# Mutating a minibinder against UDP-N-acetylglucosamine O-acyltransferase

The target is acyl-[acyl-carrier-protein]--UDP-N-acetylglucosamine O-acyltransferase from Enterobacterales.

Target sequence: MIDPTATIHPSSVIEEGAIIGARVHIGPFCFIGANVEIGEGTVLKSHVVVNGHTRIGKDNQIYQFASIGEVNQDLKICR

Starting minibinder: SGQNFIFKDKDGNPLLETKGVVDVRVENGQLVFVDADGDEIELNISDEDLKFTPDDGTEYEAKSAEEALERVERLLEEARAQQ

Predicted structure:
């Protein structure tokens, strides 16, 4: 569910199931996983990945290349 | 209420500005900041040193989440004592 007041850059990916709060801004090249909730007013500048079962509070500013939330622990062995 | 922090990598590039922090903890080697509403944000730390700046502009360095935890806890305690 994405609040209609949120602004999300078209290059960013929001997986189905994510909850995006009011007035959230998501800049270019971000990825938001299905189990993520982002509180109102939080800004993701660009190139931010949020994965896992993660609830982010209000009015945070997350800068490019920051890694936020639970680290994905499912290692891909096929590499 | 609470304290604001800006966390940066070892080169001084900002990673996270979080506001209204009232508590901090470490989970699985990562810093978790808690605001007064109980909402959390987890900053994942690579093998890089961290720098962080509270509201007074003093820059601190830490080599681990545990070291950063100790300094942040002291800063929060000091801020409460000065109110």
């Amino acid at each position: 569910m994405i609040d209609p007041t949120a602004t999300i850059h078209p290059s960013s990916v929001i997986e189905e199931g994510a909850i995006i709060g009011a007035r959230v801004h998501i800049g270019p090249f971000c990825f938001i996983g299905a189990n993520v909730e982002i509180g109102e007013g939080t800004v993701l500048k660009s190139h931010v990945v949020v994965n896992g079962h993660t609830r982010i509070g209000k009015d945070n500013q997350i800068y490019q290349f920051a890694s936020i939330g639970e680290v994905n622990q499912d290692l891909k062995i096929c590499r | 209420s609470g304290q604001n922090f800006i966390f940066k990598d070892k080169d001084g590039n900002p990673l996270l500005e979080t506001k209204g922090v009232v508590d901090v903890r470490v989970e699985n080697g990562q810093l978790v900041f808690v605001d007064a509403d109980g909402d959390e944000i987890e900053l994942n730390i690579s093998d890089e040193d961290l720098k962080f700046t509270p509201d007074d502009g003093t820059e601190y360095e830490a080599k681990s989440a545990e070291e950063a935890l100790e300094r942040v806890e002291r800063l929060l305690e000091e801020a409460r004592a000065q109110q």

All structures and changes in binding described here come from prediction, not experiment.

## D37Q/G38D

With D37Q/G38D, the modelled interaction was essentially unchanged. Binder loop residue D37 had grazed target K58, whereas Q37 grazed target R55. Position 38, in strand 4, only brushed R55 as either glycine or aspartate, so the relocated negative charge found no salt bridge. The starting sequence remained the working design.

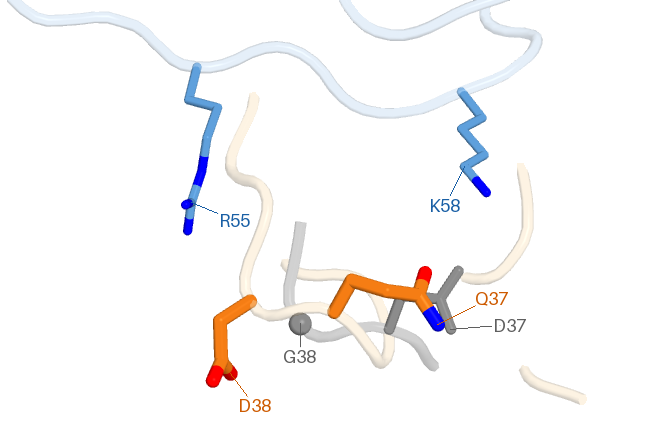
D37Q/G38D near target R55 and K58, with old side chains in gray, new ones in orange and target residues in blue. In every panel, a dashed line is a polar contact in that particular model; the discussion ignores those that don't recur across predictions.

## E17K/D39N

The E17K/D39N variant was expected to be a much stronger binder. In binder strand 2, K17 kept the backbone hydrogen bond that E17 had made with target Q61 and added packing against that residue. In strand 4, D39 had formed a salt bridge with target R55 and packed on G57. N39 hydrogen-bonded to R55 instead and packed on R55, I56 and G57.

Closer packing may have outweighed the lost charge pair, since exposed salt bridges often contribute little. The credit could not be divided between the mutations, and both entered the working design.

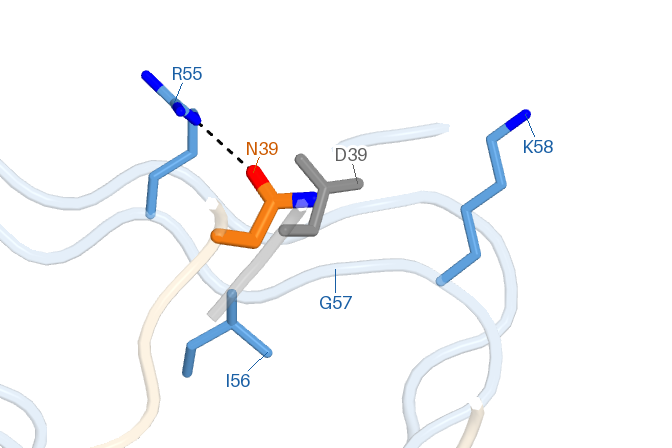
D39N beside target R55, I56, G57 and K58.

## Q3P

Q3P weakened the modelled interaction. Neither residue at this strand 1 position made steady contact with the target, although binder T18 lost its hydrogen bond to target N60. Proline lacks a backbone NH and may have disturbed the binder's own sheet. The mutation was dropped.

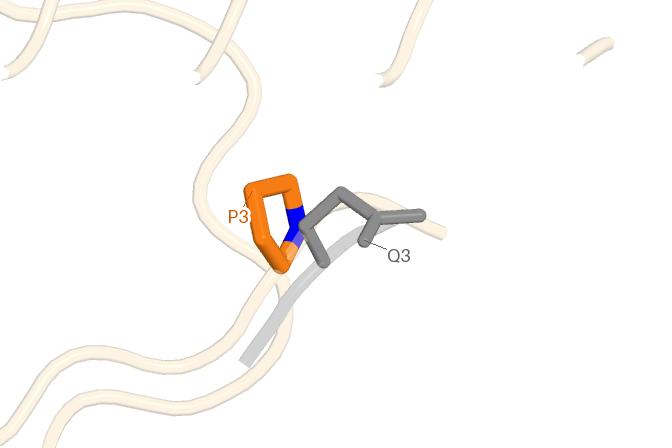
Q3P, with no target residue close enough to draw.

## D11N

For D11N, predicted binding stayed about level. This binder loop position had no stable target contact before or after, so its charge seemed to matter little. The working design kept D11.

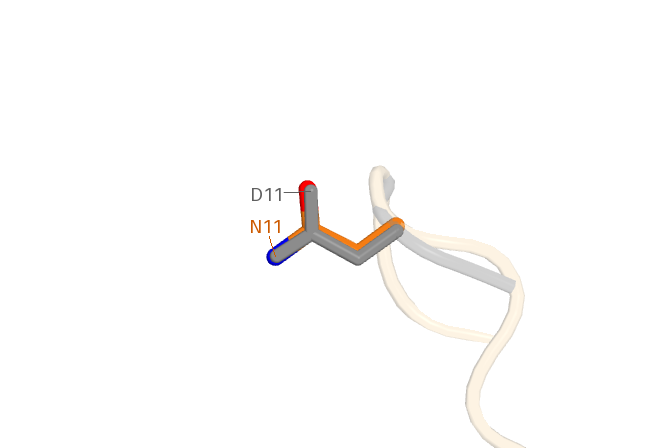
D11N, with no target residue within drawing range.

## L15R

The modelled interaction became far weaker with L15R. Binder L15, in strand 2, had made a backbone hydrogen bond with target Y63, but the variant could not be placed reliably on the target. Arginine can make the same backbone bond, so its long, charged side chain was presumably the problem. Leucine stayed.

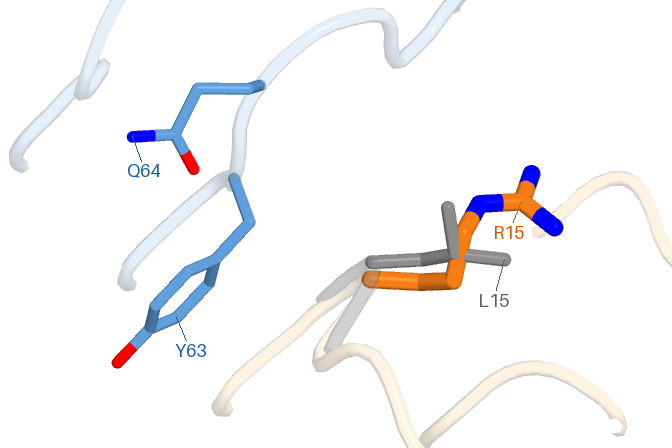
L15R near target Y63 and Q64.

## I6L/E42P

Combining I6L and E42P gave what was expected to be a weaker binder. In binder strand 1, L6 lightly touched target Y63, where I6 had made no steady contact. In strand 4, P42 kept the glutamate's backbone hydrogen bond and packing with target G69 and added packing on T54.

Elsewhere, binder L16 packed on target I62 and binder Q30 bonded to the G69 backbone, while the bond from binder T18 to target N60 disappeared. The extra contacts brought no net benefit, and the pair was not kept.

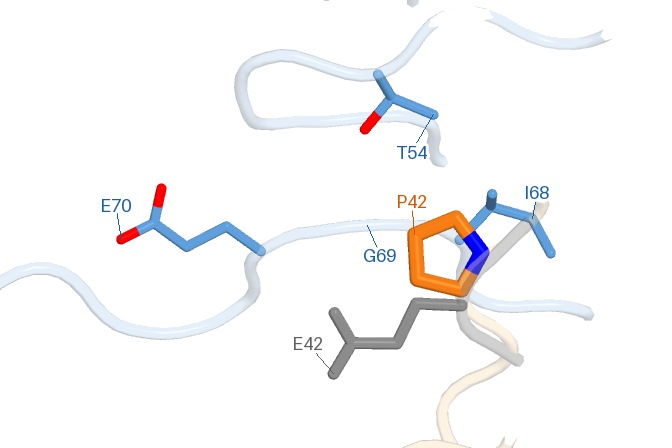
E42P among target T54, I68, G69 and E70.

## I6L

On its own, I6L made the modelled interaction stronger. The only new contact was the light touch of L6 on target Y63, which hardly explains the gain. Leucine branches farther from the backbone than isoleucine and may have fitted better beside the aromatic ring or within the binder.

I6L joined the working design. The comparison also pointed to E42P as the liability in the previous variant.

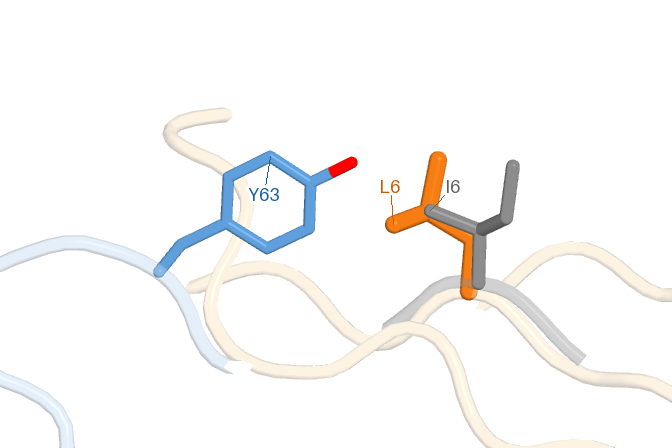
I6L next to target Y63.

## T18A/G38D

T18A/G38D left predicted binding about where it was. Binder T18, in strand 2, had hydrogen-bonded to target N60, which alanine barely reached. Binder G38 bonded to target R55 through its backbone in the working design, and D38 did likewise, again without a salt bridge. Neither mutation was adopted.

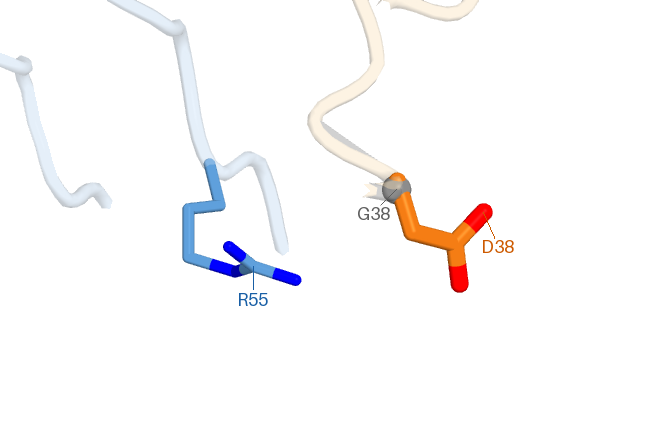
G38D beside target R55.

## E59P

The E59P variant was expected to bind more weakly. This binder loop position made no lasting target contact as either residue. Binder L16 gained packing on target I62 and binder T18 lost its bond to target N60, but these shifts offered no clear explanation. Proline may have constrained the loop unfavorably, and E59 was retained.

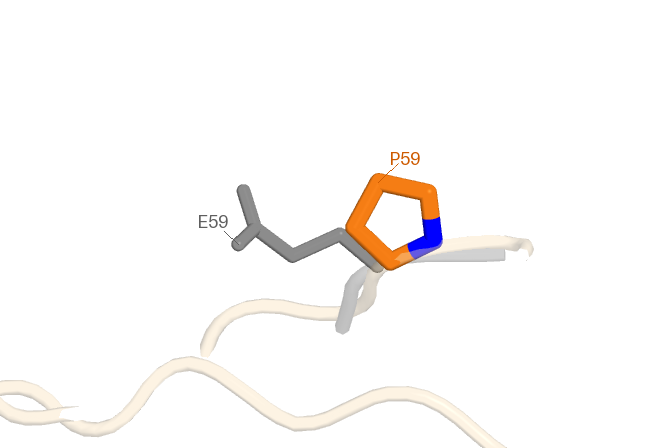
E59P, with no target residue near enough to show.

## G38D/E42P

Pairing G38D with E42P weakened the modelled interaction. D38 preserved the backbone bond to target R55, while P42 retained the contacts with target G69 and added T54. As before, binder L16 gained target I62, binder Q30 reached the G69 backbone, and binder T18 released target N60.

Because G38D had appeared in neutral variants, proline was the likelier cause, perhaps through strain in strand 4. The working design was unchanged.

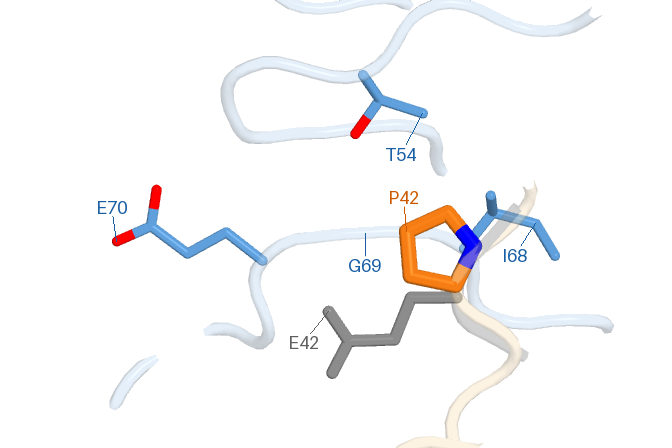
E42P from G38D/E42P, with target T54, I68, G69 and E70.

## E42P/L50I

A weaker binder was also expected from E42P/L50I. Position 50, in binder strand 5, had no steady target contact as leucine or isoleucine. P42 again added target T54 to its G69 contacts, with the same Q30 bond gained and T18 bond lost in the binder. The recurring pattern implicated proline, though L50I was never tested alone. Both were discarded.

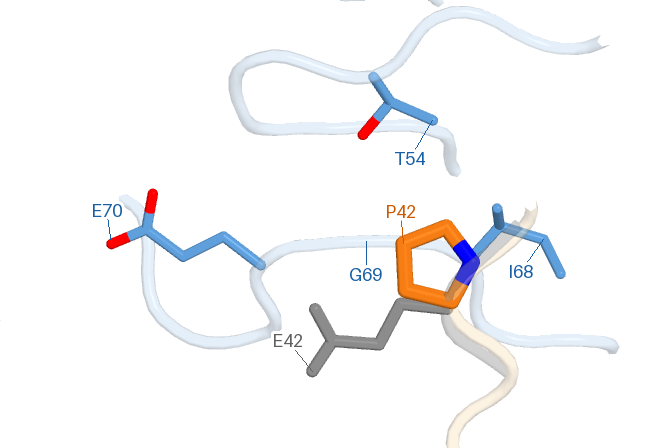
E42P from E42P/L50I, with target T54, I68, G69 and E70.

## T18A

T18A alone made no appreciable difference to the modelled interaction. Removing the hydroxyl replaced the hydrogen bond to target N60 with a marginal contact. That bond therefore looked dispensable, and its loss was unlikely to explain the weaker variants. The working design kept threonine.

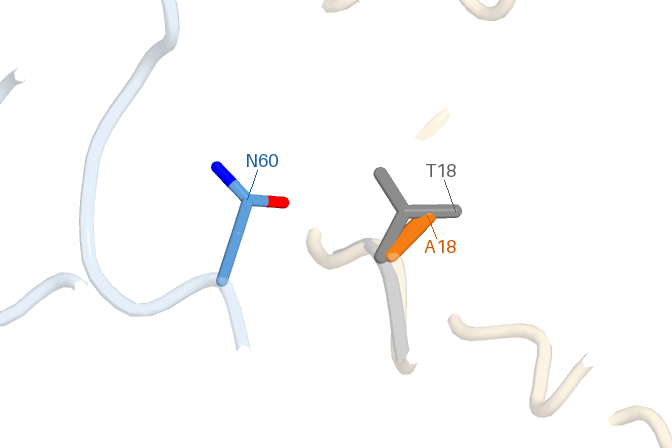
T18A beside target N60.

## V34T/E73R

With V34T/E73R, the design was expected to be a far weaker binder. Neither position 34 in binder strand 3 nor position 73 in its helix touched the target steadily, before or after. Even so, binder N39 lost its hydrogen bond and packing with target R55, and binder T18 lost its bond to target N60, while binder I41 gained packing on target I62.

A polar replacement for valine or a charge reversal in the helix could have unsettled the fold supporting the interface. Neither was isolated or kept.

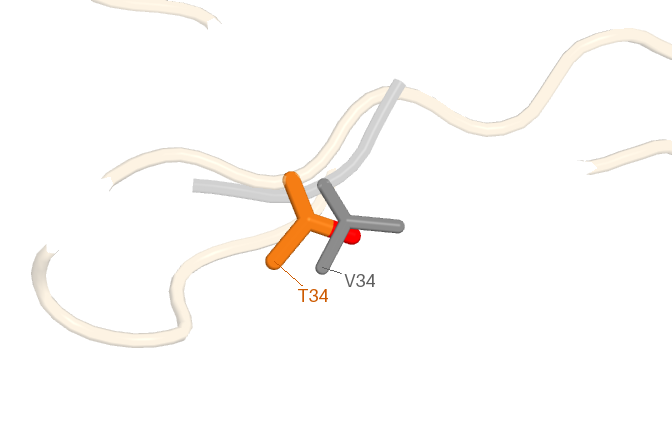
V34T, with no target residue close enough to appear.

## N39V/E42R

The modelled interaction got much weaker with N39V/E42R. V39 still packed on target R55 and G57 but lost the asparagine's hydrogen bond to R55 and its packing on I56. R42 kept the backbone bond to target G69 but no longer packed there. Binder G38 and E40 also lost their backbone bonds to R55, and binder T18 its bond to target N60.

New contacts from binder Q30 to target G69 and V71, and a salt bridge from binder D37 to target K58, did not compensate. Strand 4 seemed to have loosened around R55, though either mutation could have been responsible. The pair was rejected.

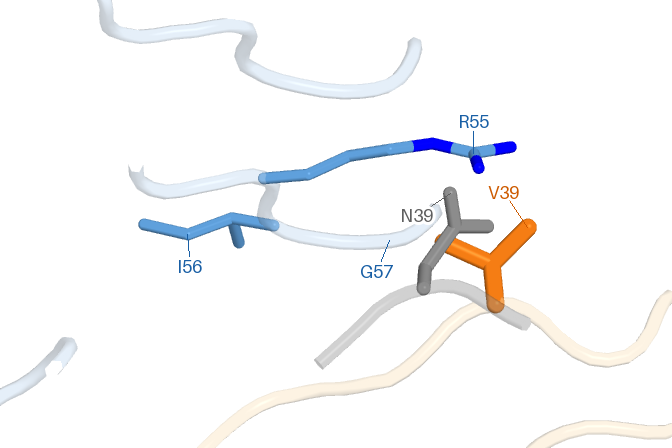
N39V against target R55, I56 and G57.

## E40D

Shortening the side chain with E40D gave a weaker modelled interaction. Position 40 kept its backbone hydrogen bond with target R55, but neighboring binder N39 stopped packing on target I56. Aspartate is less suited to strands than glutamate and may have distorted strand 4 despite carrying the same charge. E40 stayed.

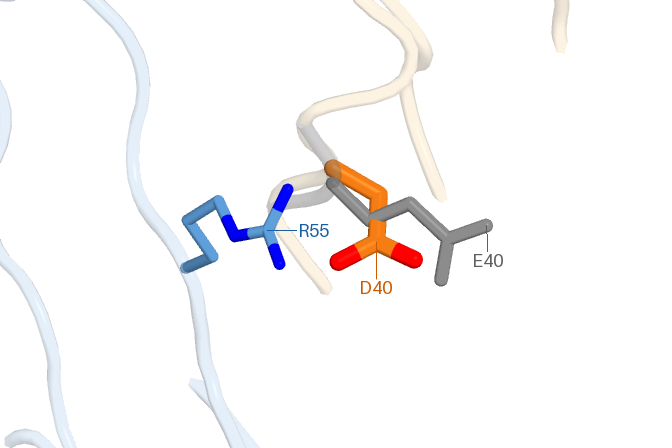
E40D alongside target R55.

## N44S

N44S was expected to produce a much weaker binder. In the binder loop after strand 4, N44 had hydrogen-bonded to the side chain of target S67 and the backbones of S67 and G69, while packing on S67 and V71. Serine retained only the backbone-to-backbone bond and packing with S67.

Binder L16 and I41 gained packing on target I62, while binder T18 lost its bond to target N60 and binder N39 its packing on target I56. Serine was probably too short to replace an amide that can both donate and accept bonds across this target loop. Asparagine was retained.

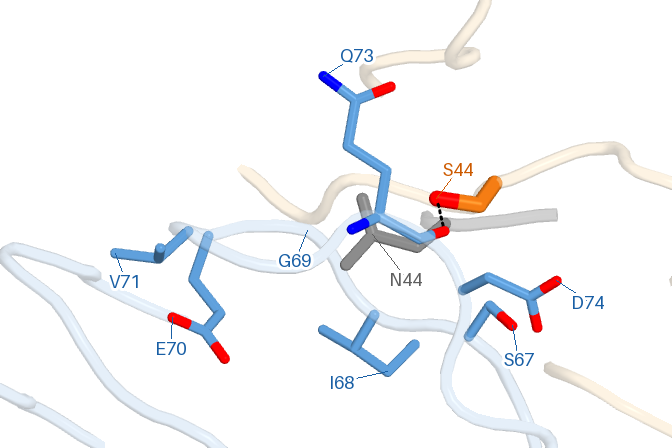
N44S with target S67, I68, G69, E70, V71, Q73 and D74.

## L15F/K17D

For L15F/K17D, the modelled interaction was far weaker. Binder L15 and K17 had made backbone bonds with target Y63 and Q61, respectively, and K17 had also packed on Q61. The variant had no trustworthy bound arrangement, so new contacts could not be assessed. A bulky ring at 15 or a short acid at 17 might have disrupted strand 2 pairing. Neither was kept.

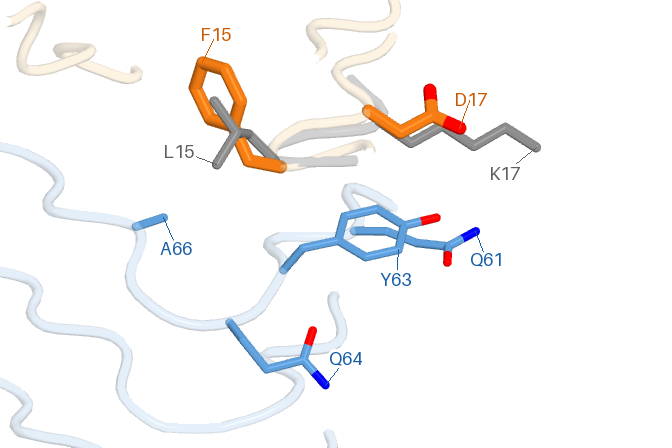
L15F/K17D near target Q61, Y63, Q64 and A66.

## The final design and what the target wants

The best design carried I6L/E17K/D39N. It had a confidently predicted interface and was expected to be a much stronger binder than the starting sequence.

Final minibinder: SGQNFLFKDKDGNPLLKTKGVVDVRVENGQLVFVDADGNEIELNISDEDLKFTPDDGTEYEAKSAEEALERVERLLEEARAQQ

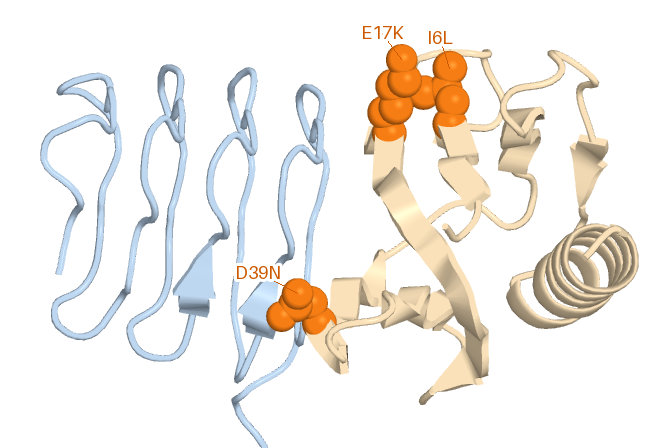
The final complex, with the target in pale blue, the binder in pale orange and side chains that differ from the start as orange spheres.

The predictions favored backbone pairing along two binder strands. In strand 2, L15 and K17 bonded to target Y63 and Q61, flanked by binder P14 packing on Y63 and binder K19 contacting target D59 and N60. In strand 4, G38 and E40 bonded to target R55 and E42 to target G69, while binder I41 supplied hydrophobic packing against target I56, N60 and I68.

Among binder side chains, the clearest predicted need was the N44 amide, spanning target S67, G69 and V71. Leucine was favored at 6 and 15 and the longer acid at 40. Lysine at 17 and asparagine at 39 were favored as a pair, whereas the hydroxyl at 18 and the charge at 11 were optional.

The predictions argued against proline at binder positions 3, 42 and 59, arginine at 15, and shorter side chains at 40 and 44. They also disfavored V34T/E73R, N39V/E42R and L15F/K17D as combinations, and suggested that positions away from the target need care too.